# Substitutions in a minibinder against a Paenibacillus DNA-binding protein

The target is a DNA-binding protein from Paenibacillus.

Target sequence: MSTELDTYTEENQVNNSTYIDEMVKALEAYPPLLDVKHIMEILMVGENVAYQEMKSGKFPVMKVGKLMRVAKPFFAKYIIESSCGTE

Starting binder sequence: MSVEEKIRIIREELRILDEEVGDSARADIEAVADAAEESVREGNFDNVVNFVARFFEDMAGPESSRRFRRRLAAA

Co-folded model of the target and the binder:
Amino acid sequence: MSTELDTYTEENQVNNSTYIDEMVKALEAYPPLLDVKHIMEILMVGENVAYQEMKSGKFPVMKVGKLMRVAKPFFAKYIIESSCGTE
Amino acid sequence: MSVEEKIRIIREELRILDEEVGDSARADIEAVADAAEESVREGNFDNVVNFVARFFEDMAGPESSRRFRRRLAAA
């Protein structure tokens, strides 16, 4: 099973990069740095769940005051990887 | 190294990145620079370095990220 992931890595790196670019375009209405409210909207979850995702360590987050920020490319990558790894 | 010196280096490196990747990422780079400055002033330097280094890696590759980290490690 991991061999299929490894074999597909080169082609999927190209495909994932294209897919990530398409996800970033879909998020074009959002600012370059996303906050918890943006995460709530994009993932369609409540504030507590969005906050837990940002604290999870699954993607880089910058602390700015009492806010947490994530760059759109980081979040797009996370969404794609999470969606592709789950049915 | 002082907080002001840390911020100056971060902004300078991000300016170099802007020149390397062109206008398409300028808004992203400016947003990161402004947020990084505010966060460093609040004492989050290590978090900012890690975030910005990952940003460099994503935008311009691992060599750009290593250059950034080396510059800030000497600070």
């Amino acid at each position: 099973m991991s061999t299929e992931l490894d074999t597909y890595t080169e082609e999927n790196q190209v495909n994932n990069s294209t897919y990530i670019d398409e996800m970033v375009k879909a998020l074009e209405a959002y600012p370059p740095l996303l906050d918890v409210k943006h995460i709530m909207e994009i993932l369609m979850v409540g504030e507590n769940v969005a906050y837990q995702e940002m604290k999870s360590g699954k993607f880089p987050v910058m602390k700015v005051g009492k806010l947490m920020r994530v760059a759109k490319p980081f979040f797009a990558k996370y969404i794609i990887e999470s969606s592709c790894g789950t049915e | 190294m002082s907080v002001e010196e840390k911020i100056r280096i971060i902004r300078e490196e991000l300016r170099i990145l802007d020149e390397e990747v062109g206008d398409s990422a300028r808004a992203d780079i400016e947003a990161v620079a402004d947020a990084a400055e505010e966060s460093v002033r609040e004492g989050n330097f290590d978090n900012v370095v890690n975030f910005v280094a990952r940003f460099f890696e994503d935008m311009a590759g691992p060599e750009s990220s290593r250059r950034f980290r080396r510059r800030l490690a000497a600070a």

All structures and outcomes here come from computer prediction, and none is a laboratory measurement.

## Design 1: A27→E/F51→Y

This design is predicted to bind much worse than the starting binder, which serves as the baseline. Binder A27, in helix 2, only grazes target P32, while F51, in helix 3, rests against target P60, V61, M62 and F74. The variant has no reliable predicted placement on the target. A hydroxyl could be costly in that largely nonpolar patch, but the new glutamate may also contribute.

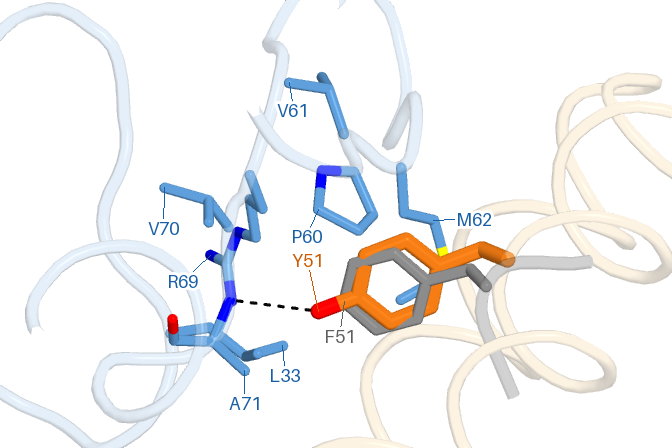
Binder F51→Y near target P60, V61 and M62, with the old side chain in gray, the new one in orange and target residues in blue. These views use one predicted model apiece and draw its polar contacts as dashes; the text counts only contacts that most of the models share.

## Design 2: A35→I/A36→S/F51→H

Together these substitutions are expected to hurt badly. Both alanines sit in helix 2 against target M62, which binder F51 also touches, so all three changes converge on one methionine. Isoleucine adds bulk, while serine and histidine add polarity. Any of them could spoil the fit, and the modelled complex is too uncertain to say which.

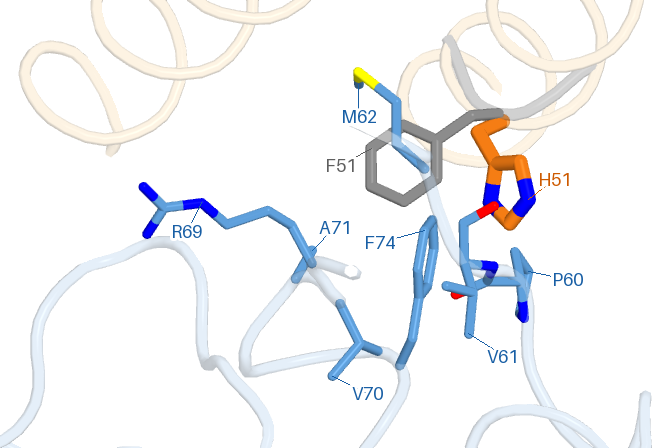
Binder F51→H, laid onto the baseline's pose, with target P60, M62 and F74.

## Design 3: F51→Y

On its own, tyrosine is predicted to bind far worse. It keeps the ring that lies against target P60, V61, M62 and F74 and adds only a hydroxyl, yet the binder no longer docks convincingly. The site probably has little tolerance for extra length or polarity at the ring's tip. This substitution alone could account for design 1.

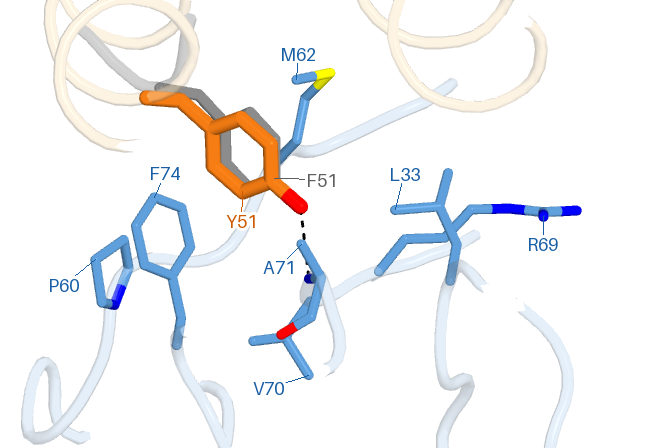
Binder F51→Y beside target P60, M62, A71 and F74.

## Design 4: N44→D

Aspartate is expected to hurt severely. Binder N44 lies in the loop between helices 2 and 3 and only brushes target K63. A negative charge near a lysine sounds attractive, but the predicted placement becomes unreliable. So faint a contact does not explain the loss; an effect on the loop's shape is one possibility.

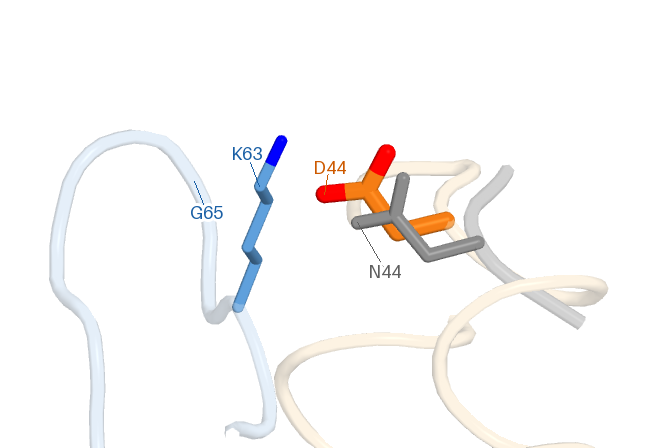
Binder N44→D with target K63 and G65.

## Design 5: V32→A/N47→S

Predicted binding is much worse with this pair. Binder V32, in helix 2, lightly touches target L33 and M62. N47, in helix 3, hydrogen-bonds to the backbone of target V61 and K63, the kind of exposed strand edge that an asparagine amide suits well. Serine may be too short to do the same, though no dependable complex emerges and the smaller residue at 32 could matter too.

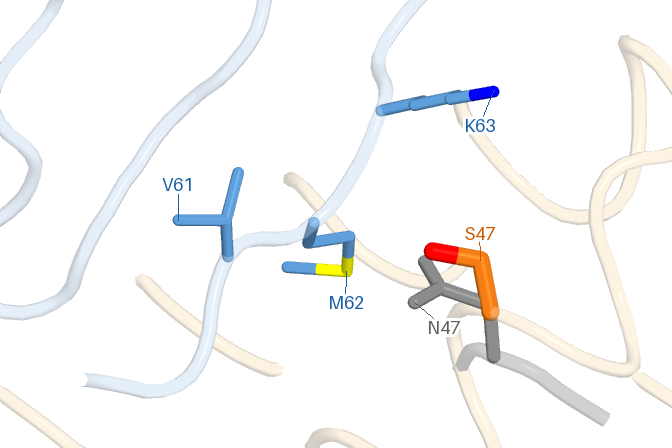
Binder N47→S next to target V61, M62 and K63.

## Design 6: A27→L/F55→L

This pair is expected to make little difference, so the baseline stays. Binder L27 reaches target P73, where alanine only skimmed P32, and L55 in helix 3 makes firmer contact with target F74 than phenylalanine did. Meanwhile, binder A31 loses target L33, and binder A35 and S39 lose their packing against target M62. The gains and losses may simply cancel.

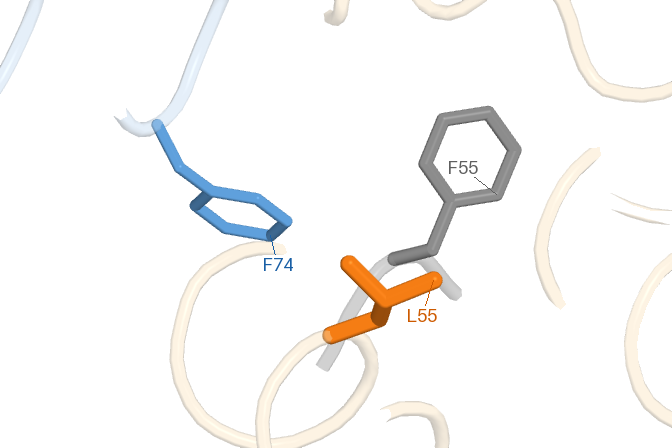
Binder F55→L beside target F74.

## Design 7: E42→D/N47→R

The combination is predicted to bind far worse. Binder E42, in helix 2, hydrogen-bonds to the backbone of target G65, and N47 to that of V61 and K63. Aspartate shortens one side chain, while arginine makes the other long and charged. The target's backbone has little freedom to adjust, so either change could break these bonds, but the variant's position is too uncertain to check.

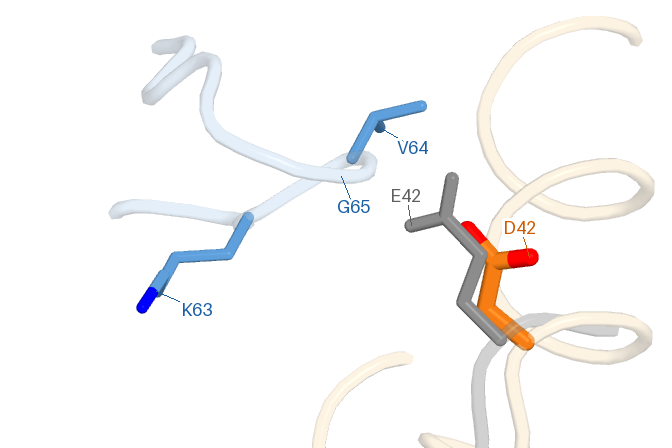
Binder E42→D near target K63, V64 and G65.

## Design 8: A31→V/E38→M/S39→R

These helix 2 substitutions are expected to hurt a great deal, and they leave no trustworthy docking arrangement. In the baseline, A31 meets target P32 and L33, and E38 leans on target V64. Binder S39 touches target M62 and hydrogen-bonds to the K63 backbone. Putting arginine in such a close-fitting spot is a plausible culprit, although it cannot be separated from the other changes.

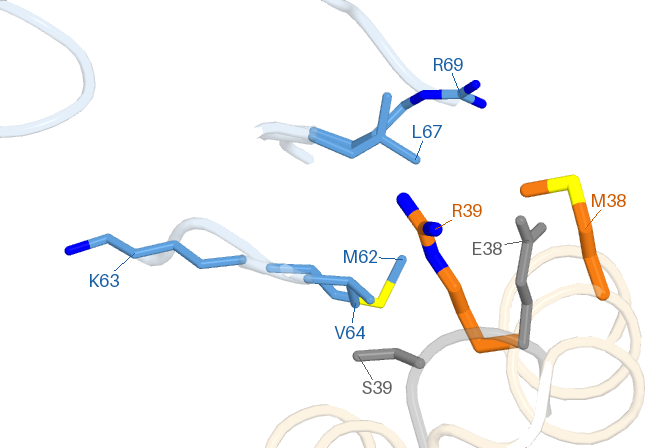
Binder S39→R and E38→M with target M62, K63, V64 and R69.

## Design 9: E38→P/F55→Y/M59→V

This design is predicted to bind about as well as the baseline and is not kept. Proline at binder position 38 retains only a faint contact with target V64. In helix 3, Y55 settles more firmly against target F74, and V59 gives up methionine's light touch on target P73. Proline usually strains a helix, so the neutral result suggests either local tolerance or compensation.

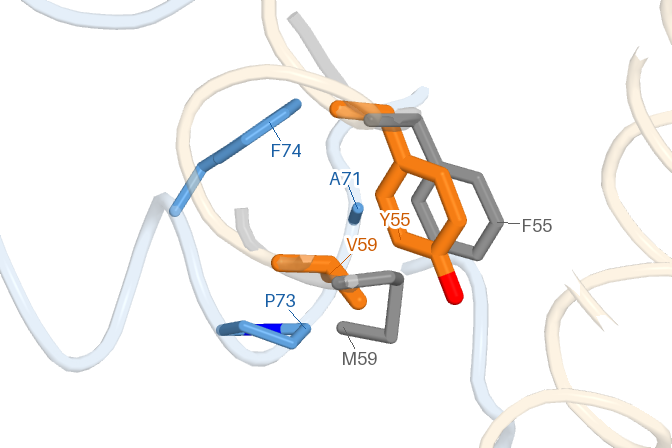
Binder F55→Y and M59→V near target A71, P73 and F74.

## Design 10: V32→S/N47→Y/R54→Y

A large drop in predicted binding follows, with no credible placement of the binder. Serine puts a polar group where V32 brushed target L33 and M62. Tyrosines replace the backbone-binding amide of N47 and the helix 3 arginine that lay against target P60 and F74. Every replacement of N47 so far accompanies a large loss, which suggests it matters, but none is tested alone.

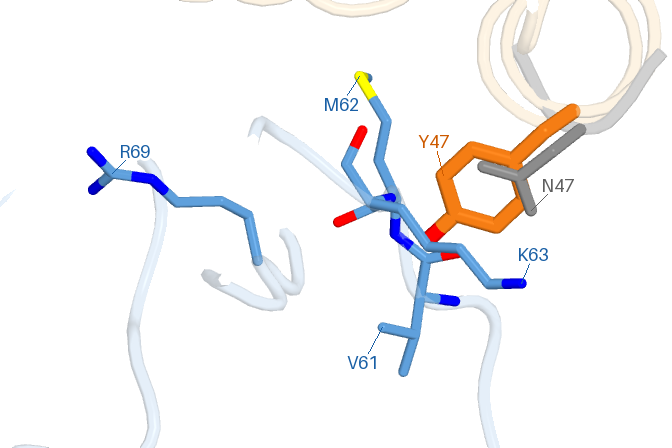
Binder N47→Y, laid onto the baseline's pose, with target V61, M62 and K63.

## Design 11: E42→H/F51→M

This pair is also expected to hurt greatly, and its binding geometry is unresolved. Histidine replaces the glutamate that bonds to the backbone of target G65. Methionine keeps binder position 51 hydrophobic but lacks the flat ring that spans target P60, V61, M62 and F74. Shape may count as much as greasiness there, if the histidine is not responsible.

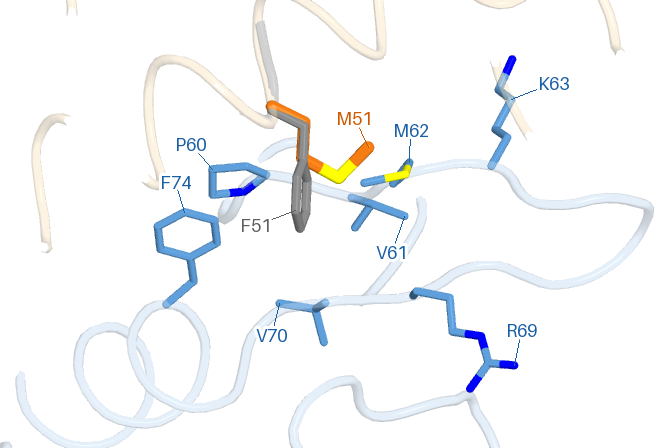
Binder F51→M, laid onto the baseline's pose, among target P60, V61, M62 and F74.

## Design 12: D28→Q/R54→Q/M59→I

This design is predicted to bind better and becomes the new baseline. In helix 2, D28 simply rested on target P32. The longer Q28 keeps that contact, hydrogen-bonds to the P32 backbone and reaches target P73. Its amide can donate a hydrogen bond, which a charged aspartate cannot.

Binder Q54 holds on to target P60 but drops F74, and I59 has no consistent target contact. Q28 is therefore the likeliest source of the gain, although it is not isolated.

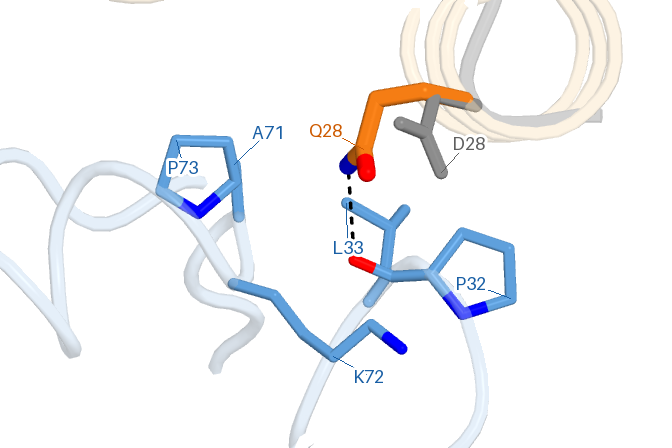
Binder D28→Q with target P32, L33 and P73.

## Design 13: V32→I/A35→W

Against the new baseline, these substitutions are expected to hurt heavily, and the complex cannot be modelled with confidence. Binder V32 sits at the edge of target L33 and M62, and A35 lies directly against M62. Isoleucine is a modest enlargement and tryptophan a drastic one. Crowding at position 35 would fit both this result and design 2.

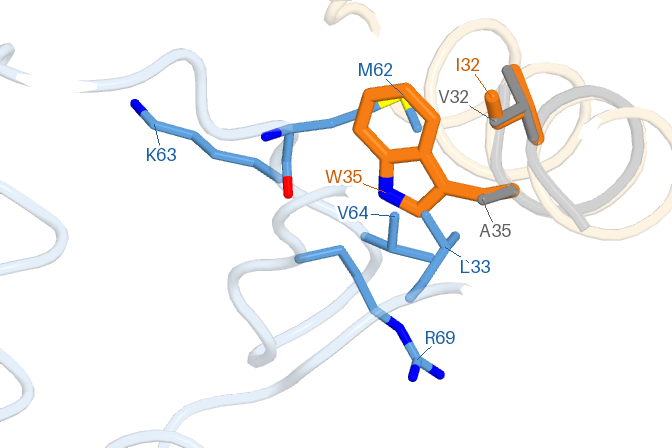
Binder A35→W and V32→I, laid onto the baseline's pose, near target L33, M62 and V64.

## Design 14: N44→V/F51→L/Q54→Y

The prediction is for much worse binding, again without a well-defined complex. Valine replaces the loop asparagine near target K63, leucine removes the ring from the patch around target M62 and F74, and tyrosine adds bulk by target P60. Each position has been changed in an earlier large loss, so no single substitution can take the blame.

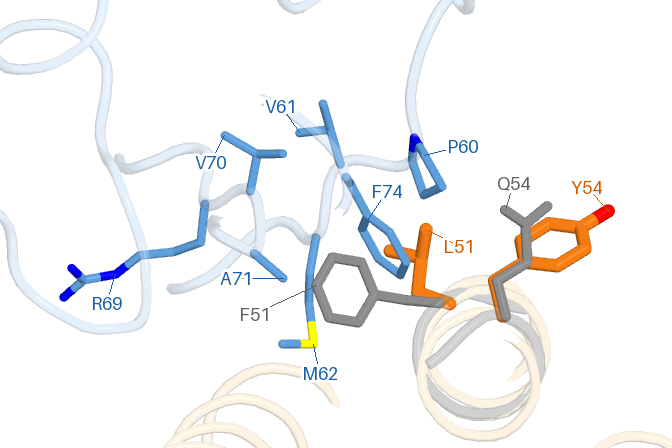
Binder F51→L and Q54→Y, laid onto the baseline's pose, with target P60, M62 and F74.

## Design 15: F51→Y

Tyrosine is predicted to bind far worse in this background as well. This time the contacts can be read: binder Y51 still lies against target P60, V61, M62 and F74, and its hydroxyl hydrogen-bonds to the backbone of target A71. On paper that looks like a gain, so the contacts do not explain the result. The bond may not repay the cost of removing water from the hydroxyl and fitting it in.

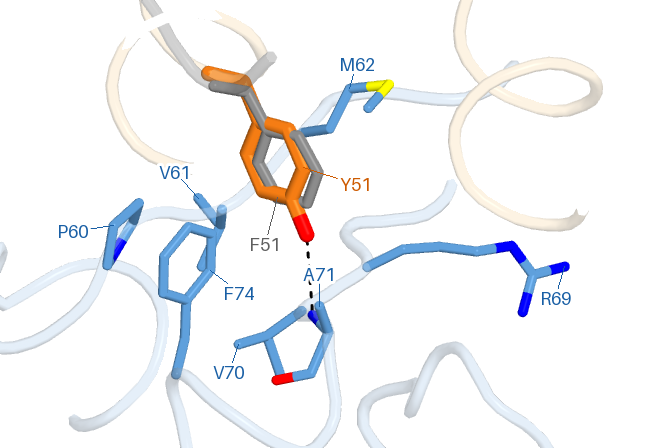
Binder F51→Y with target P60, M62, A71 and F74.

## Design 16: A35→G

Glycine is expected to help, and this design takes over as the baseline. Where alanine pressed on target M62, G35 only lightly touches target L33, M62 and V64. The neighboring contacts shift too. Binder E42 trades its hydrogen bond to target G65 for packing against V64 and G65, and binder N44 closes on target K63. Binder E38 and S39 lose their packing against target V64 and M62, respectively.

Glycine normally destabilizes a helix, but removing the methyl group may let helix 2 seat more comfortably. That reading agrees with the losses in designs carrying isoleucine or tryptophan here.

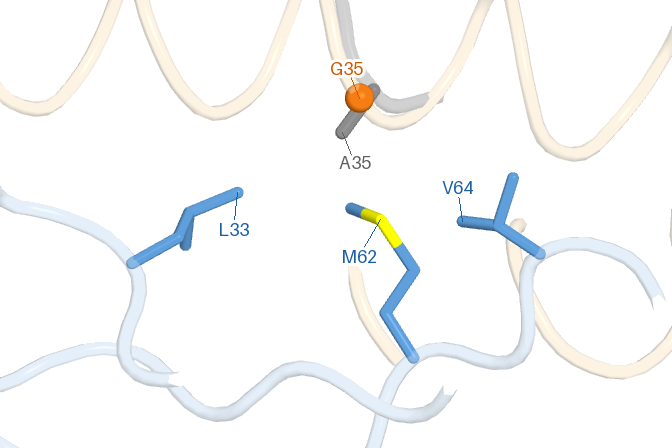
Binder A35→G facing target L33, M62 and V64.

## Design 17: F56→L/D58→L

With these helix 3 substitutions the binder is predicted to bind better, and both carry into the baseline. D58 had been touching target F74 and forming a salt bridge with target K77. Leucine gives up the salt bridge and covers both P73 and F74. Elsewhere, binder F55 gains target A71, and binder E38 regains target V64.

Covering a nonpolar patch may be worth more than an exposed charge pair. Neither residue at position 56 contacts the target consistently, but an indirect contribution cannot be excluded.

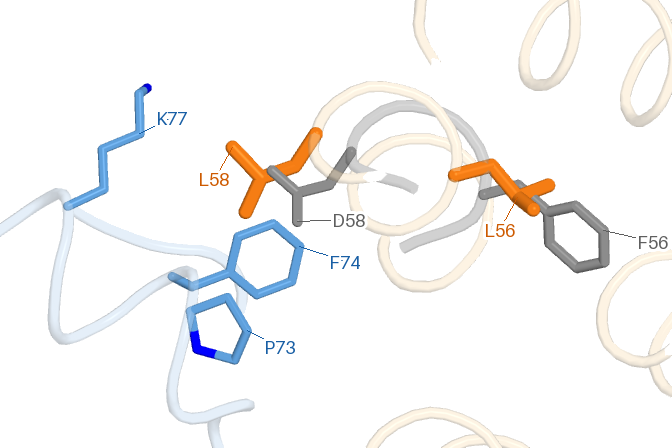
Binder D58→L and F56→L with target P73, F74 and K77.

## Design 18: I59→Y

Tyrosine is expected to hurt, so the baseline keeps isoleucine. Binder I59 has no lasting contact with the target, whereas Y59 lies against target P73. The added contact does not account for the loss. The bulky ring might disturb the arrangement around P73, which binder Q28 and L58 already touch.

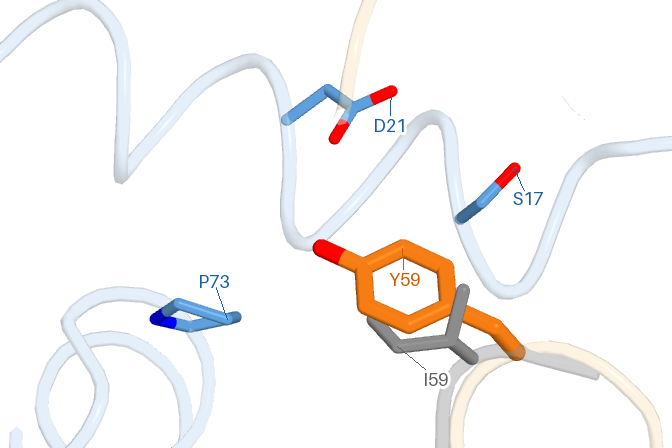
Binder I59→Y, with the old binder laid onto the new pose, near target S17, D21 and P73.

## The best design and what the target favors

The best overall is design 17, which carries D28→Q/A35→G/R54→Q/F56→L/D58→L/M59→I. It is predicted to bind far better than the starting binder, and its interface is modelled with confidence.

Final binder sequence: MSVEEKIRIIREELRILDEEVGDSARAQIEAVADGAEESVREGNFDNVVNFVAQFLELIAGPESSRRFRRRLAAA

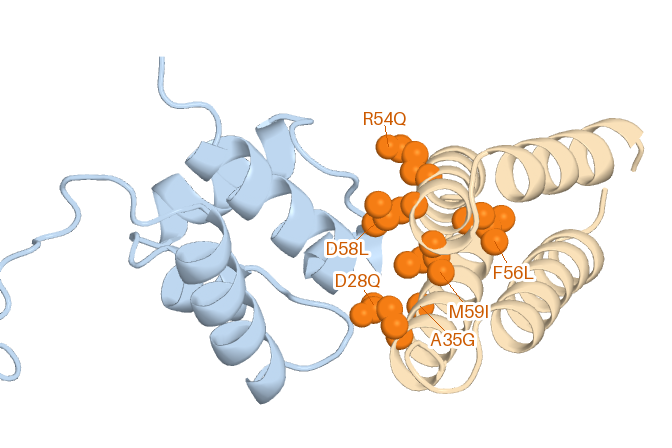
The final complex, with the target in pale blue, the binder in pale orange and side chains that differ from the start as orange spheres.

The predictions favor a nonpolar center built on binder F51, which contacts target P60, V61, M62, A71 and F74, with binder V48 also against M62. Binder F55 and L58 extend this surface over target A71, P73 and F74. Position 55 appears fairly tolerant, since leucine and tyrosine both occur in neutral designs.

Along helix 2, the predictions favor small residues facing the target. Glycine at 35 is the only gain traced to a single substitution. A31 against target P32 and S39 against target M62 are probably best kept small too, though that evidence comes from a combined change. The longer E38 and E42 lie against target V64.

The favored polar residues are neutral ones that reach the target's backbone: binder Q28 to P32, S39 to K63, and N47 to V61 and K63. Binder Q54 lies along target P60 and F74 in the final model, but its own contribution is unknown.

The clearest things to avoid are tyrosine at 51, aspartate at 44 and tyrosine at 59, each predicted to hurt on its own. Other replacements of F51, replacements of N47 and bulk at 35 also look risky, although they appear only in combinations. An extra contact or hydrogen bond does not by itself mean better predicted binding to this target.